The target is a VOC domain-containing protein.

Target sequence: METQPPMGGLTPHLTIIDGRAAEAIDFYGRAFGATVQNRVPGQDGKRLLHAHLTVNNAALMLNDDFPEYRGGNPEGAPAGVTLHLEVDDADTWFERAVAAGAEVAMPIGDQFWGARYGQVRDPFGYRWSIGGPLKK

Starting minibinder sequence: QKFFLSPEDRRWFFYFIMRILYYAREFLKSKSKTPEQIKAVSEFVDELYDVVEEDRKTGGDDPLFKALYEAFEEIKKLLQ

Here is the predicted structure of the unmutated complex.
Amino acid sequence: METQPPMGGLTPHLTIIDGRAAEAIDFYGRAFGATVQNRVPGQDGKRLLHAHLTVNNAALMLNDDFPEYRGGNPEGAPAGVTLHLEVDDADTWFERAVAAGAEVAMPIGDQFWGARYGQVRDPFGYRWSIGGPLKK
Amino acid sequence: QKFFLSPEDRRWFFYFIMRILYYAREFLKSKSKTPEQIKAVSEFVDELYDVVEEDRKTGGDDPLFKALYEAFEEIKKLLQ
Repeated sequence: METQPPMGGLTPHLTIIDGRAAEAIDFYGRAFGATVQNRVPGQDGKRLLHAHLTVNNAALMLNDDFPEYRGGNPEGAPAGVTLHLEVDDADTWFERAVAAGAEVAMPIGDQFWGARYGQVRDPFGYRWSIGGPLKK
Repeated sequence: QKFFLSPEDRRWFFYFIMRILYYAREFLKSKSKTPEQIKAVSEFVDELYDVVEEDRKTGGDDPLFKALYEAFEEIKKLLQ
């Protein structure tokens, strides 16, 4: 009997601090058109143990931080990573993210490598890059 | 019959639980623990156990169940 392969590719798995995972799902829906495929709520009625989103046809996983399993030490702020979205209209995606509440990290513009490109930081501390074809 | 988790989400969620149990074990082995911290870990581990049990009882079947139950038992021994 042939077994199914494990999940392929690279799948981001974000930890959202301060109990804000449900807020993050709403933000990603408004900013990036994310849809919820599944979620598992925690027993405290606020935090999520698991959430599976689709963003730009790719899987994005996230959960709330649960410092209690580490003795109460919260997760640190995210650093040293940028999540890239390659899209058909970078300006529309960039502007929608900012309207949803993201901060501009690098203004959208034409880049020397032939892409329309910009970066934002979301309200949860994650950095996103948004790129697409140059406008004509 | 209704399943608690899809097979795909079960795999992702069980890997997440295994990671948590690994760090919970390491915390419980550490020297600097208060009764309040131990209680908080115990309660959260019990919550995870309940979710895994609910998934199994509603028809879940995954090779990771054995590893999960072994990890839960290891933590139970550490909690005294």

Every structure and every effect on binding described here comes from a computational assessment of the interface, and none has been measured.

The first step is the mutation S6->T, in a binder loop where the serine only grazes target N38. Compared with the starting design, it produces roughly equivalent predicted binding. The threonine grazes N38 too, which suggests that its extra methyl group has little to engage. Elsewhere, the backbone of binder F4 gains a hydrogen bond to target N38 and binder A40 settles against target E68, without evident benefit. The starting design remains the running best.

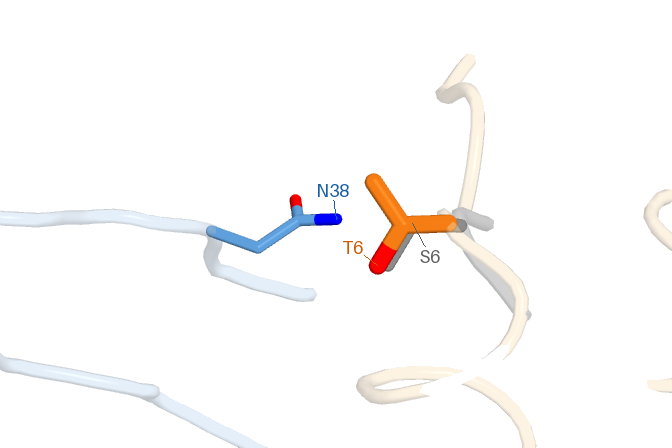
S6->T beside target N38, with the old side chain in gray, the new one in orange and the target in blue. Each close-up shows one of several predicted models, with close polar atoms joined by dashes; the description keeps to bonds found in a majority of the models.

In the binder's first helix, A24->S replaces an alanine that lightly touches target Y69. What happens to predicted binding is that it stays put. The serine makes the same marginal contact, and its hydroxyl apparently finds no useful partner on the target. The hydrogen bond from the binder's F4 backbone to target N38 appears again, but the mutation is not kept.

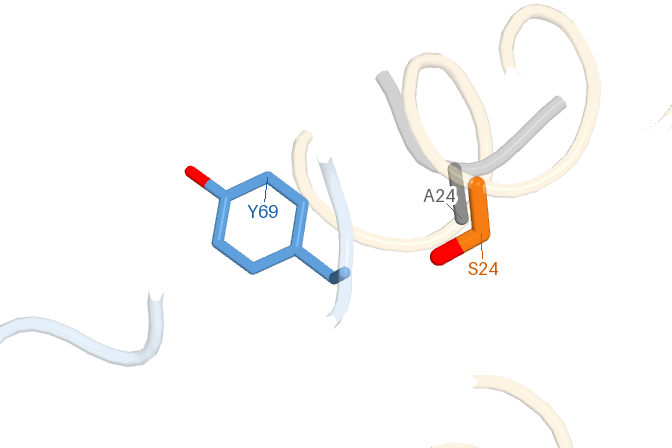
A24->S in the binder, shown with target Y69.

F13->N changes a first-helix phenylalanine that lies against target V40, L49 and H50. Its computed effect on binding, judged against the running best, is a large reduction. The variant cannot be placed on the target with confidence, so its contacts are unknown. A short polar amide is probably a poor substitute for a ring that covers a largely nonpolar patch, and F13 stays.

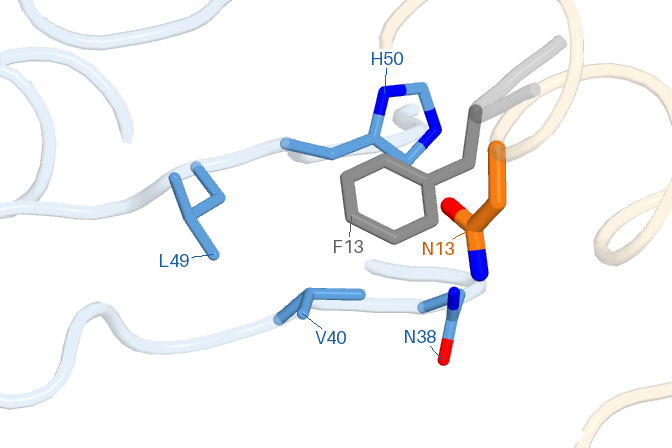
F13->N among target N38, V40, L49 and H50.

The next step combines D9->S with F13->N. Binder D9, a helical turn from F13 and its nonpolar patch, hydrogen bonds to target N38, H50 and H52. Our model suggests that the pair greatly hinders recognition of the target, and it is discarded. No reliable arrangement of the complex emerges. Serine may be too short to reproduce the aspartate's bonds, but F13->N is very damaging alone, so the cost of losing D9 cannot be separated out.

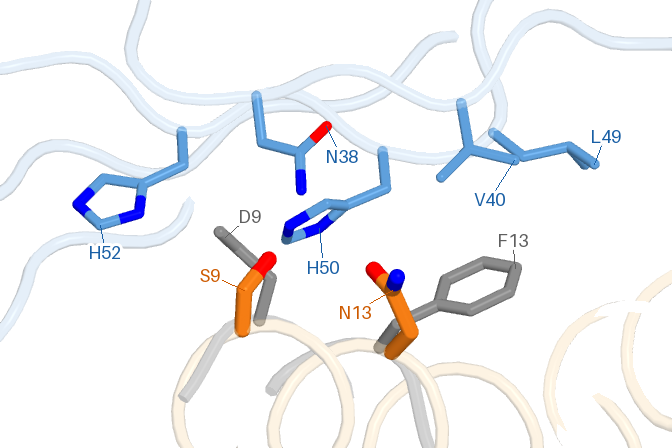
D9->S and F13->N laid onto the earlier design's pose, with target N38, V40, L49, H50 and H52.

R19->I and I20->F alter neighbors in the first helix, where R19 brushes target T15 and N63, and I20 rests on target Y69. Relative to the running best, they sharply weaken the modelled association, and neither is retained. The binder's position becomes uncertain. Phenylalanine could crowd Y69, or isoleucine could be ill suited to the polar surroundings of the arginine; this step does not distinguish the two.

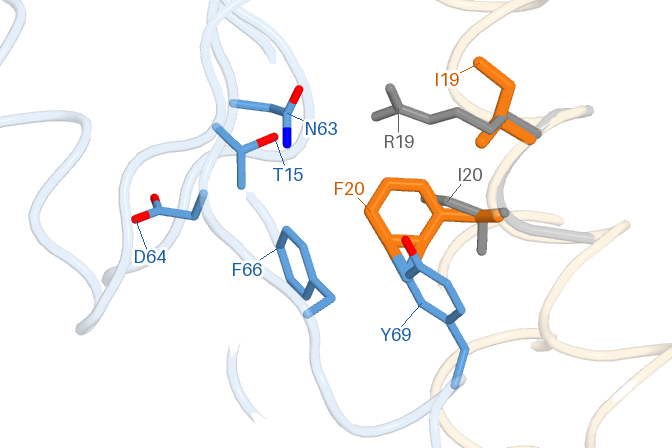
R19->I and I20->F near target T15, N63, D64, F66 and Y69.

In the second helix, V41->A shortens another binder side chain that presses on target Y69. The predicted outcome is a gain in binding. The alanine only skims target E68 and Y69, while binder D50 gains a hydrogen bond to target Q43. Binder W12 and F16 lose their packing against target T11 and L49, respectively. The smaller residue may let the helix sit more favorably, and alanine also suits a helix better than beta-branched valine does. This variant becomes the running best.

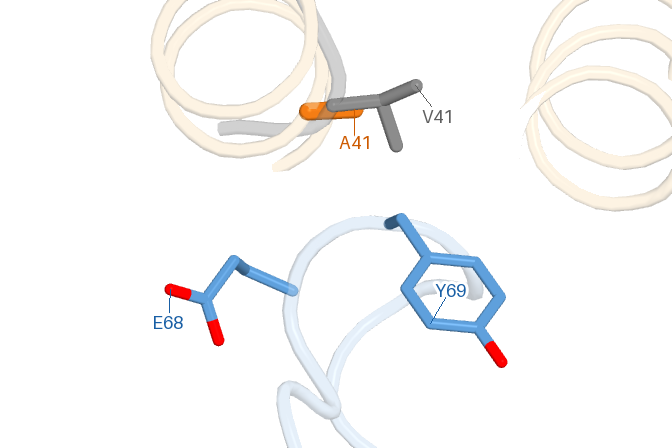
V41->A next to target E68 and Y69.

F27->I replaces a first-helix ring that lies over target R70 and G71. Compared with the running best, this mutation produces much looser predicted binding, with no dependable pose to inspect. A flat ring can spread over the exposed backbone of a glycine and the aliphatic stem of an arginine, and isoleucine probably lacks the reach and shape to do so, despite being hydrophobic. F27 is retained.

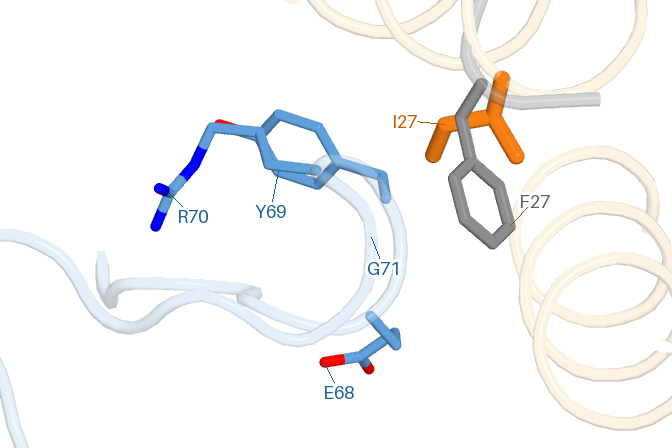
F27->I alongside target E68, Y69, R70 and G71.

F3->W enlarges a binder loop residue that leans on target V40. With this mutation, computed binding stays about where it was. The tryptophan makes no persistent contact with the target, suggesting that the original contact with V40 contributes little. The running best keeps its phenylalanine.

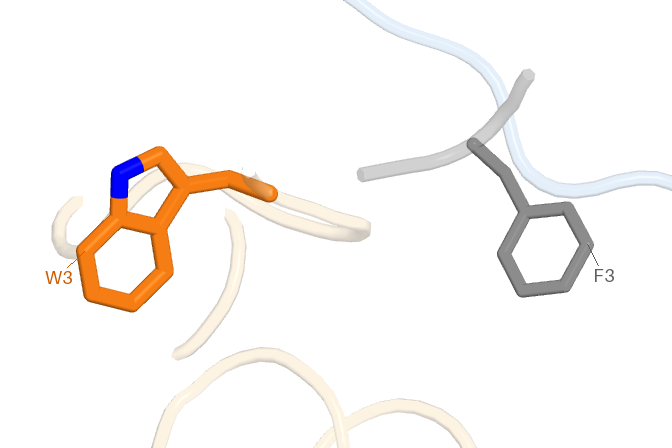
F3->W with the old binder laid onto the new pose and no target residue close enough to be drawn.

A41->R returns to the second-helix alanine that skims target E68 and Y69. The predicted effect on binding, judged against the running best, is a severe reduction. Although arginine could in principle pair with E68, the model finds no convincing placement for the binder. The likely difficulty is bulk, at a site where alanine already outperforms valine. A41 stays.

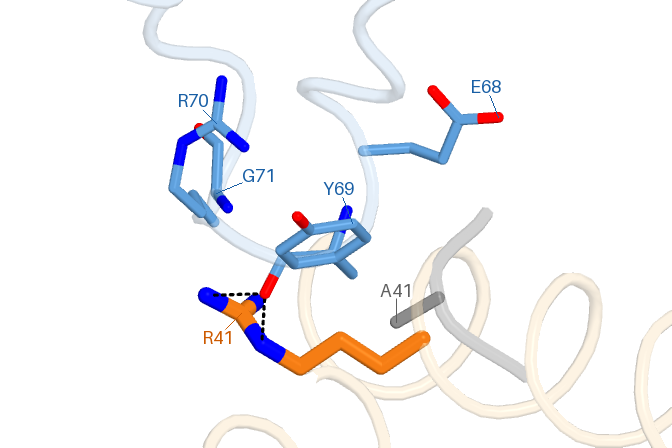
A41->R with target E68, Y69, R70 and G71.

Farther along the second helix, E47->L replaces a glutamate that contacts target G42, Q43 and L49 and hydrogen bonds to the Q43 backbone. Our model suggests that the mutation hinders recognition, and it is set aside. Leucine still meets G42 and Q43, but the L49 contact and the backbone bond disappear, as does the bond from binder D50 to Q43. This target loop seems to reward polar interactions that a hydrocarbon side chain cannot supply.

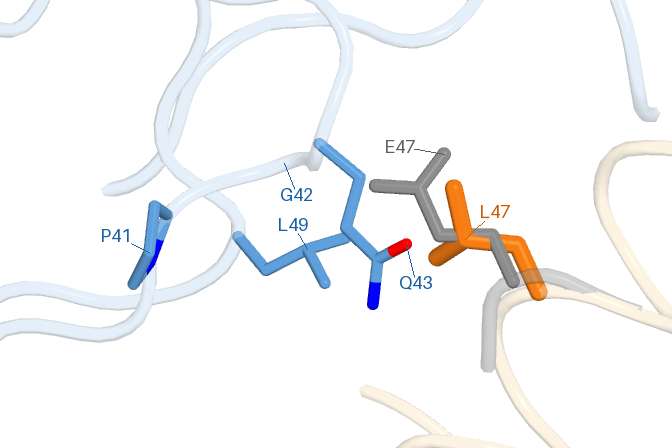
E47->L near target P41, G42, Q43 and L49.

F3->Y and A41->V together change the loop phenylalanine on target V40 and the alanine beside target E68 and Y69. Relative to the running best, they weaken the predicted association, and both are dropped. The tyrosine leaves V40 and only brushes target R39, while the valine again presses on Y69. Reversing the favorable V41->A mutation could explain the loss, although a contribution from the tyrosine cannot be excluded.

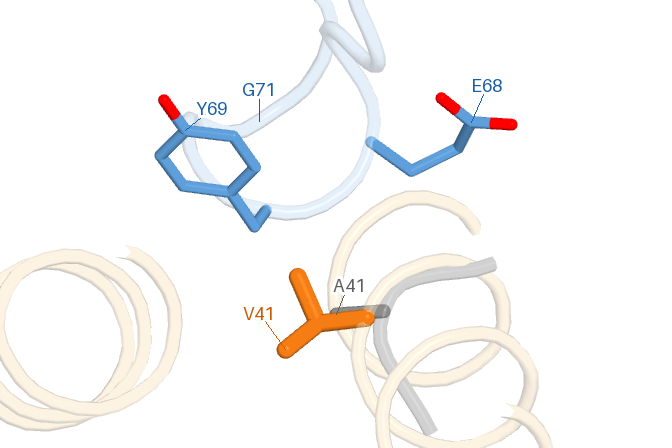
A41->V, one mutation of the pair, with target E68, Y69 and G71.

Q37->N shortens a second-helix glutamine that hydrogen bonds to the backbone of target G71. The computed outcome is no real change in binding. Asparagine carries the same amide on a shorter stem, and it loses the bond while making only glancing contact with target E68 and G71. That bond appears dispensable, perhaps because water can satisfy the same groups. The running best is unchanged.

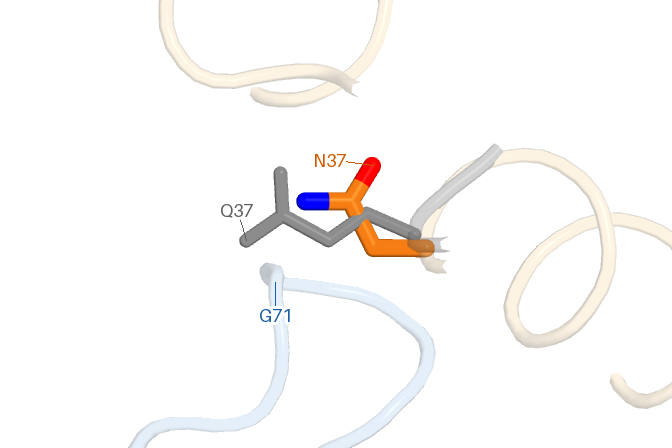
Q37->N beside target G71.

F3->Y is next paired with F44->L. Binder F3 rests on target V40, while F44, in the second helix, nestles among target L49, F66, E68 and Y69. Compared with the running best, the pair produces looser modelled binding and is not adopted. Leucine keeps the other contacts but no longer reaches L49, the tyrosine again only brushes target R39, and binder A40 comes against E68. Poorer filling of the space around F44 is a plausible cause, but neither mutation is tested alone.

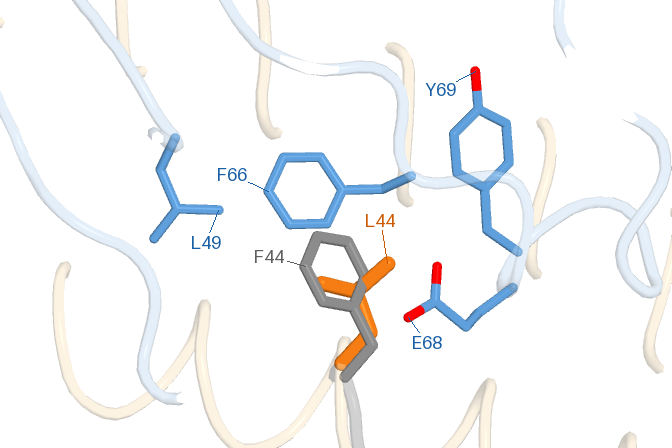
F44->L amid target L49, F66, E68 and Y69.

F16->W and I20->V enlarge one first-helix residue and trim another; F16 lies against target N63, and I20 against target Y69. What happens to predicted binding is that it goes up greatly. The tryptophan spans target H13, L49, N63 and F66 and hydrogen bonds to N63. The valine preserves the Y69 contact, while binder E47 loses its contact with L49. An indole offers both a broad surface and a hydrogen bond donor, an attractive explanation for the gain, although the valine's share is unknown. Both mutations join A41 in the running best.

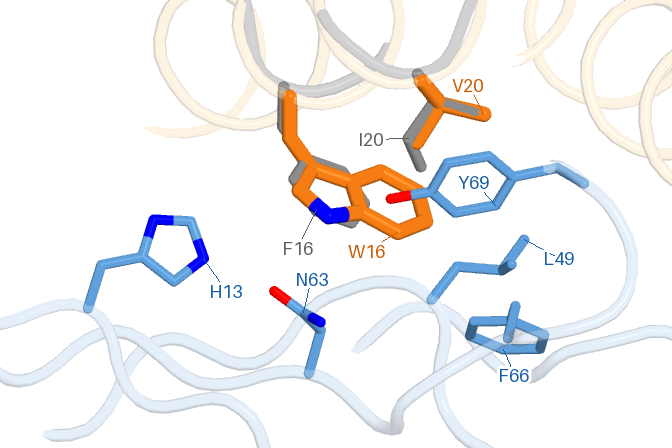
F16->W and I20->V with target H13, L49, N63, F66 and Y69.

A41->V and V51->I each add bulk to the second helix. In the running best, A41 now sits against target Y69, and V51 lightly touches target V40 and L49. The effect on computed binding is a reduction, so neither is kept. V41 still contacts Y69, I51 only grazes L49, and binder D50 loses its hydrogen bond to target Q43. That bond first appeared with alanine at position 41, and the result fits a preference for a small residue there, though the isoleucine may also matter.

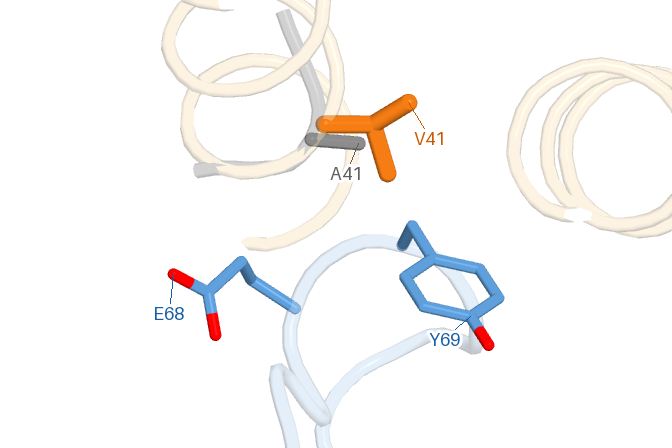
A41->V shown against target E68 and Y69.

Y23->D replaces a first-helix tyrosine resting on target Y69, and the accompanying G60->A changes a binder loop residue with no lasting target contact. Our model suggests that the pair has little effect on recognition. The aspartate still contacts Y69, and the alanine remains clear of the target. An aromatic ring thus seems unnecessary at position 23, at least in this combination. The running best stands.

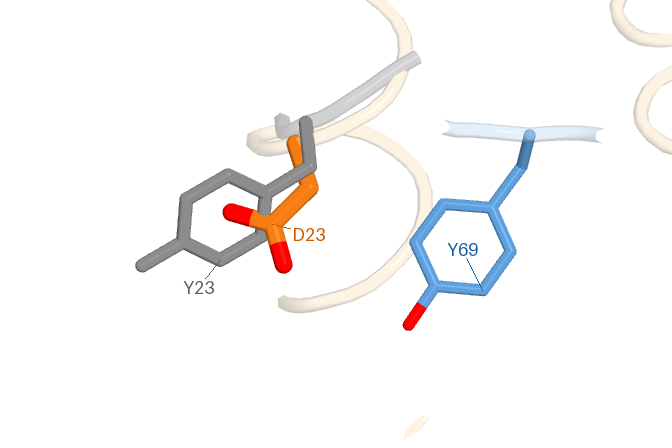
Y23->D next to target Y69.

T58->S removes a methyl group from a second-helix residue that does not consistently meet the target. Relative to the running best, it does not appreciably alter the predicted association, and it is not carried forward. The serine likewise stays off the interface, as might be expected of a conservative change at such a site. Binder W12 picks up a contact with target M7, to no apparent advantage.

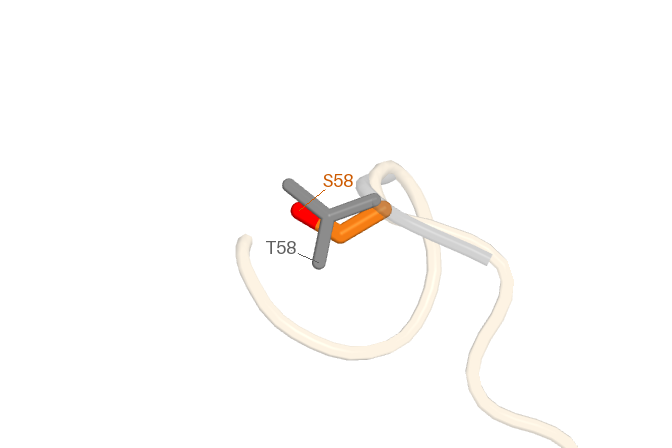
T58->S, with no target residue near enough to be drawn.

The best design overall carries F16->W, I20->V and V41->A. Its interface is modelled with confidence, and it is predicted to bind far better than the starting design.

Final sequence: QKFFLSPEDRRWFFYWIMRVLYYAREFLKSKSKTPEQIKAASEFVDELYDVVEEDRKTGGDDPLFKALYEAFEEIKKLLQ

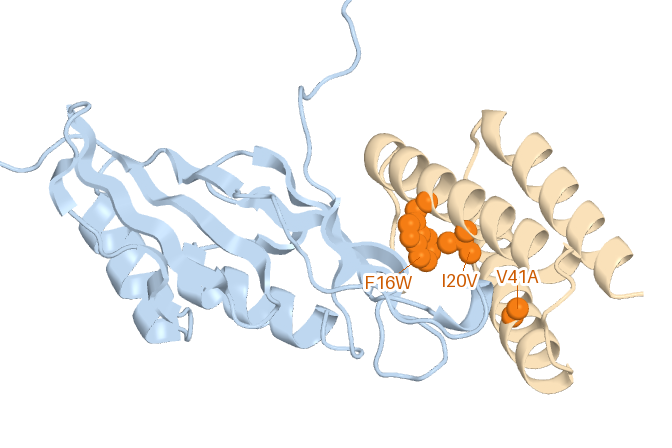
The final complex, with the target in pale blue, the binder in pale orange and the side chains that differ from the start as orange spheres.

Against this target, the predictions favor a pair of helices presenting well-fitted aromatic side chains. The clearest cases are binder F13, on target V40, L49 and H50, and binder F27, over target R70 and G71. Tryptophan at binder position 16, together with valine at 20, is strongly favored, with W16 combining broad packing with a hydrogen bond to target N63. Binder F44 reaches from target L49 to Y69 and is probably best kept aromatic, whereas position 41, beside Y69, prefers a side chain as small as alanine.

Among the binder's polar residues, the predictions support a hydrogen-bonding side chain such as E47 facing target Q43, which D50 also engages. Binder D9 bonds to target H50 and H52, and binder W12 and L48 add packing, though their individual importance is untested. Binder positions 6, 23, 24, 37, 58 and 60 tolerate the substitutions tried, as position 3 does tryptophan. The changes to avoid, on these predictions, are removing the ring at 13 or 27, adding bulk at 41, and replacing the glutamate at 47 with a nonpolar residue. The combinations R19->I with I20->F and F3->Y with F44->L are also disfavored.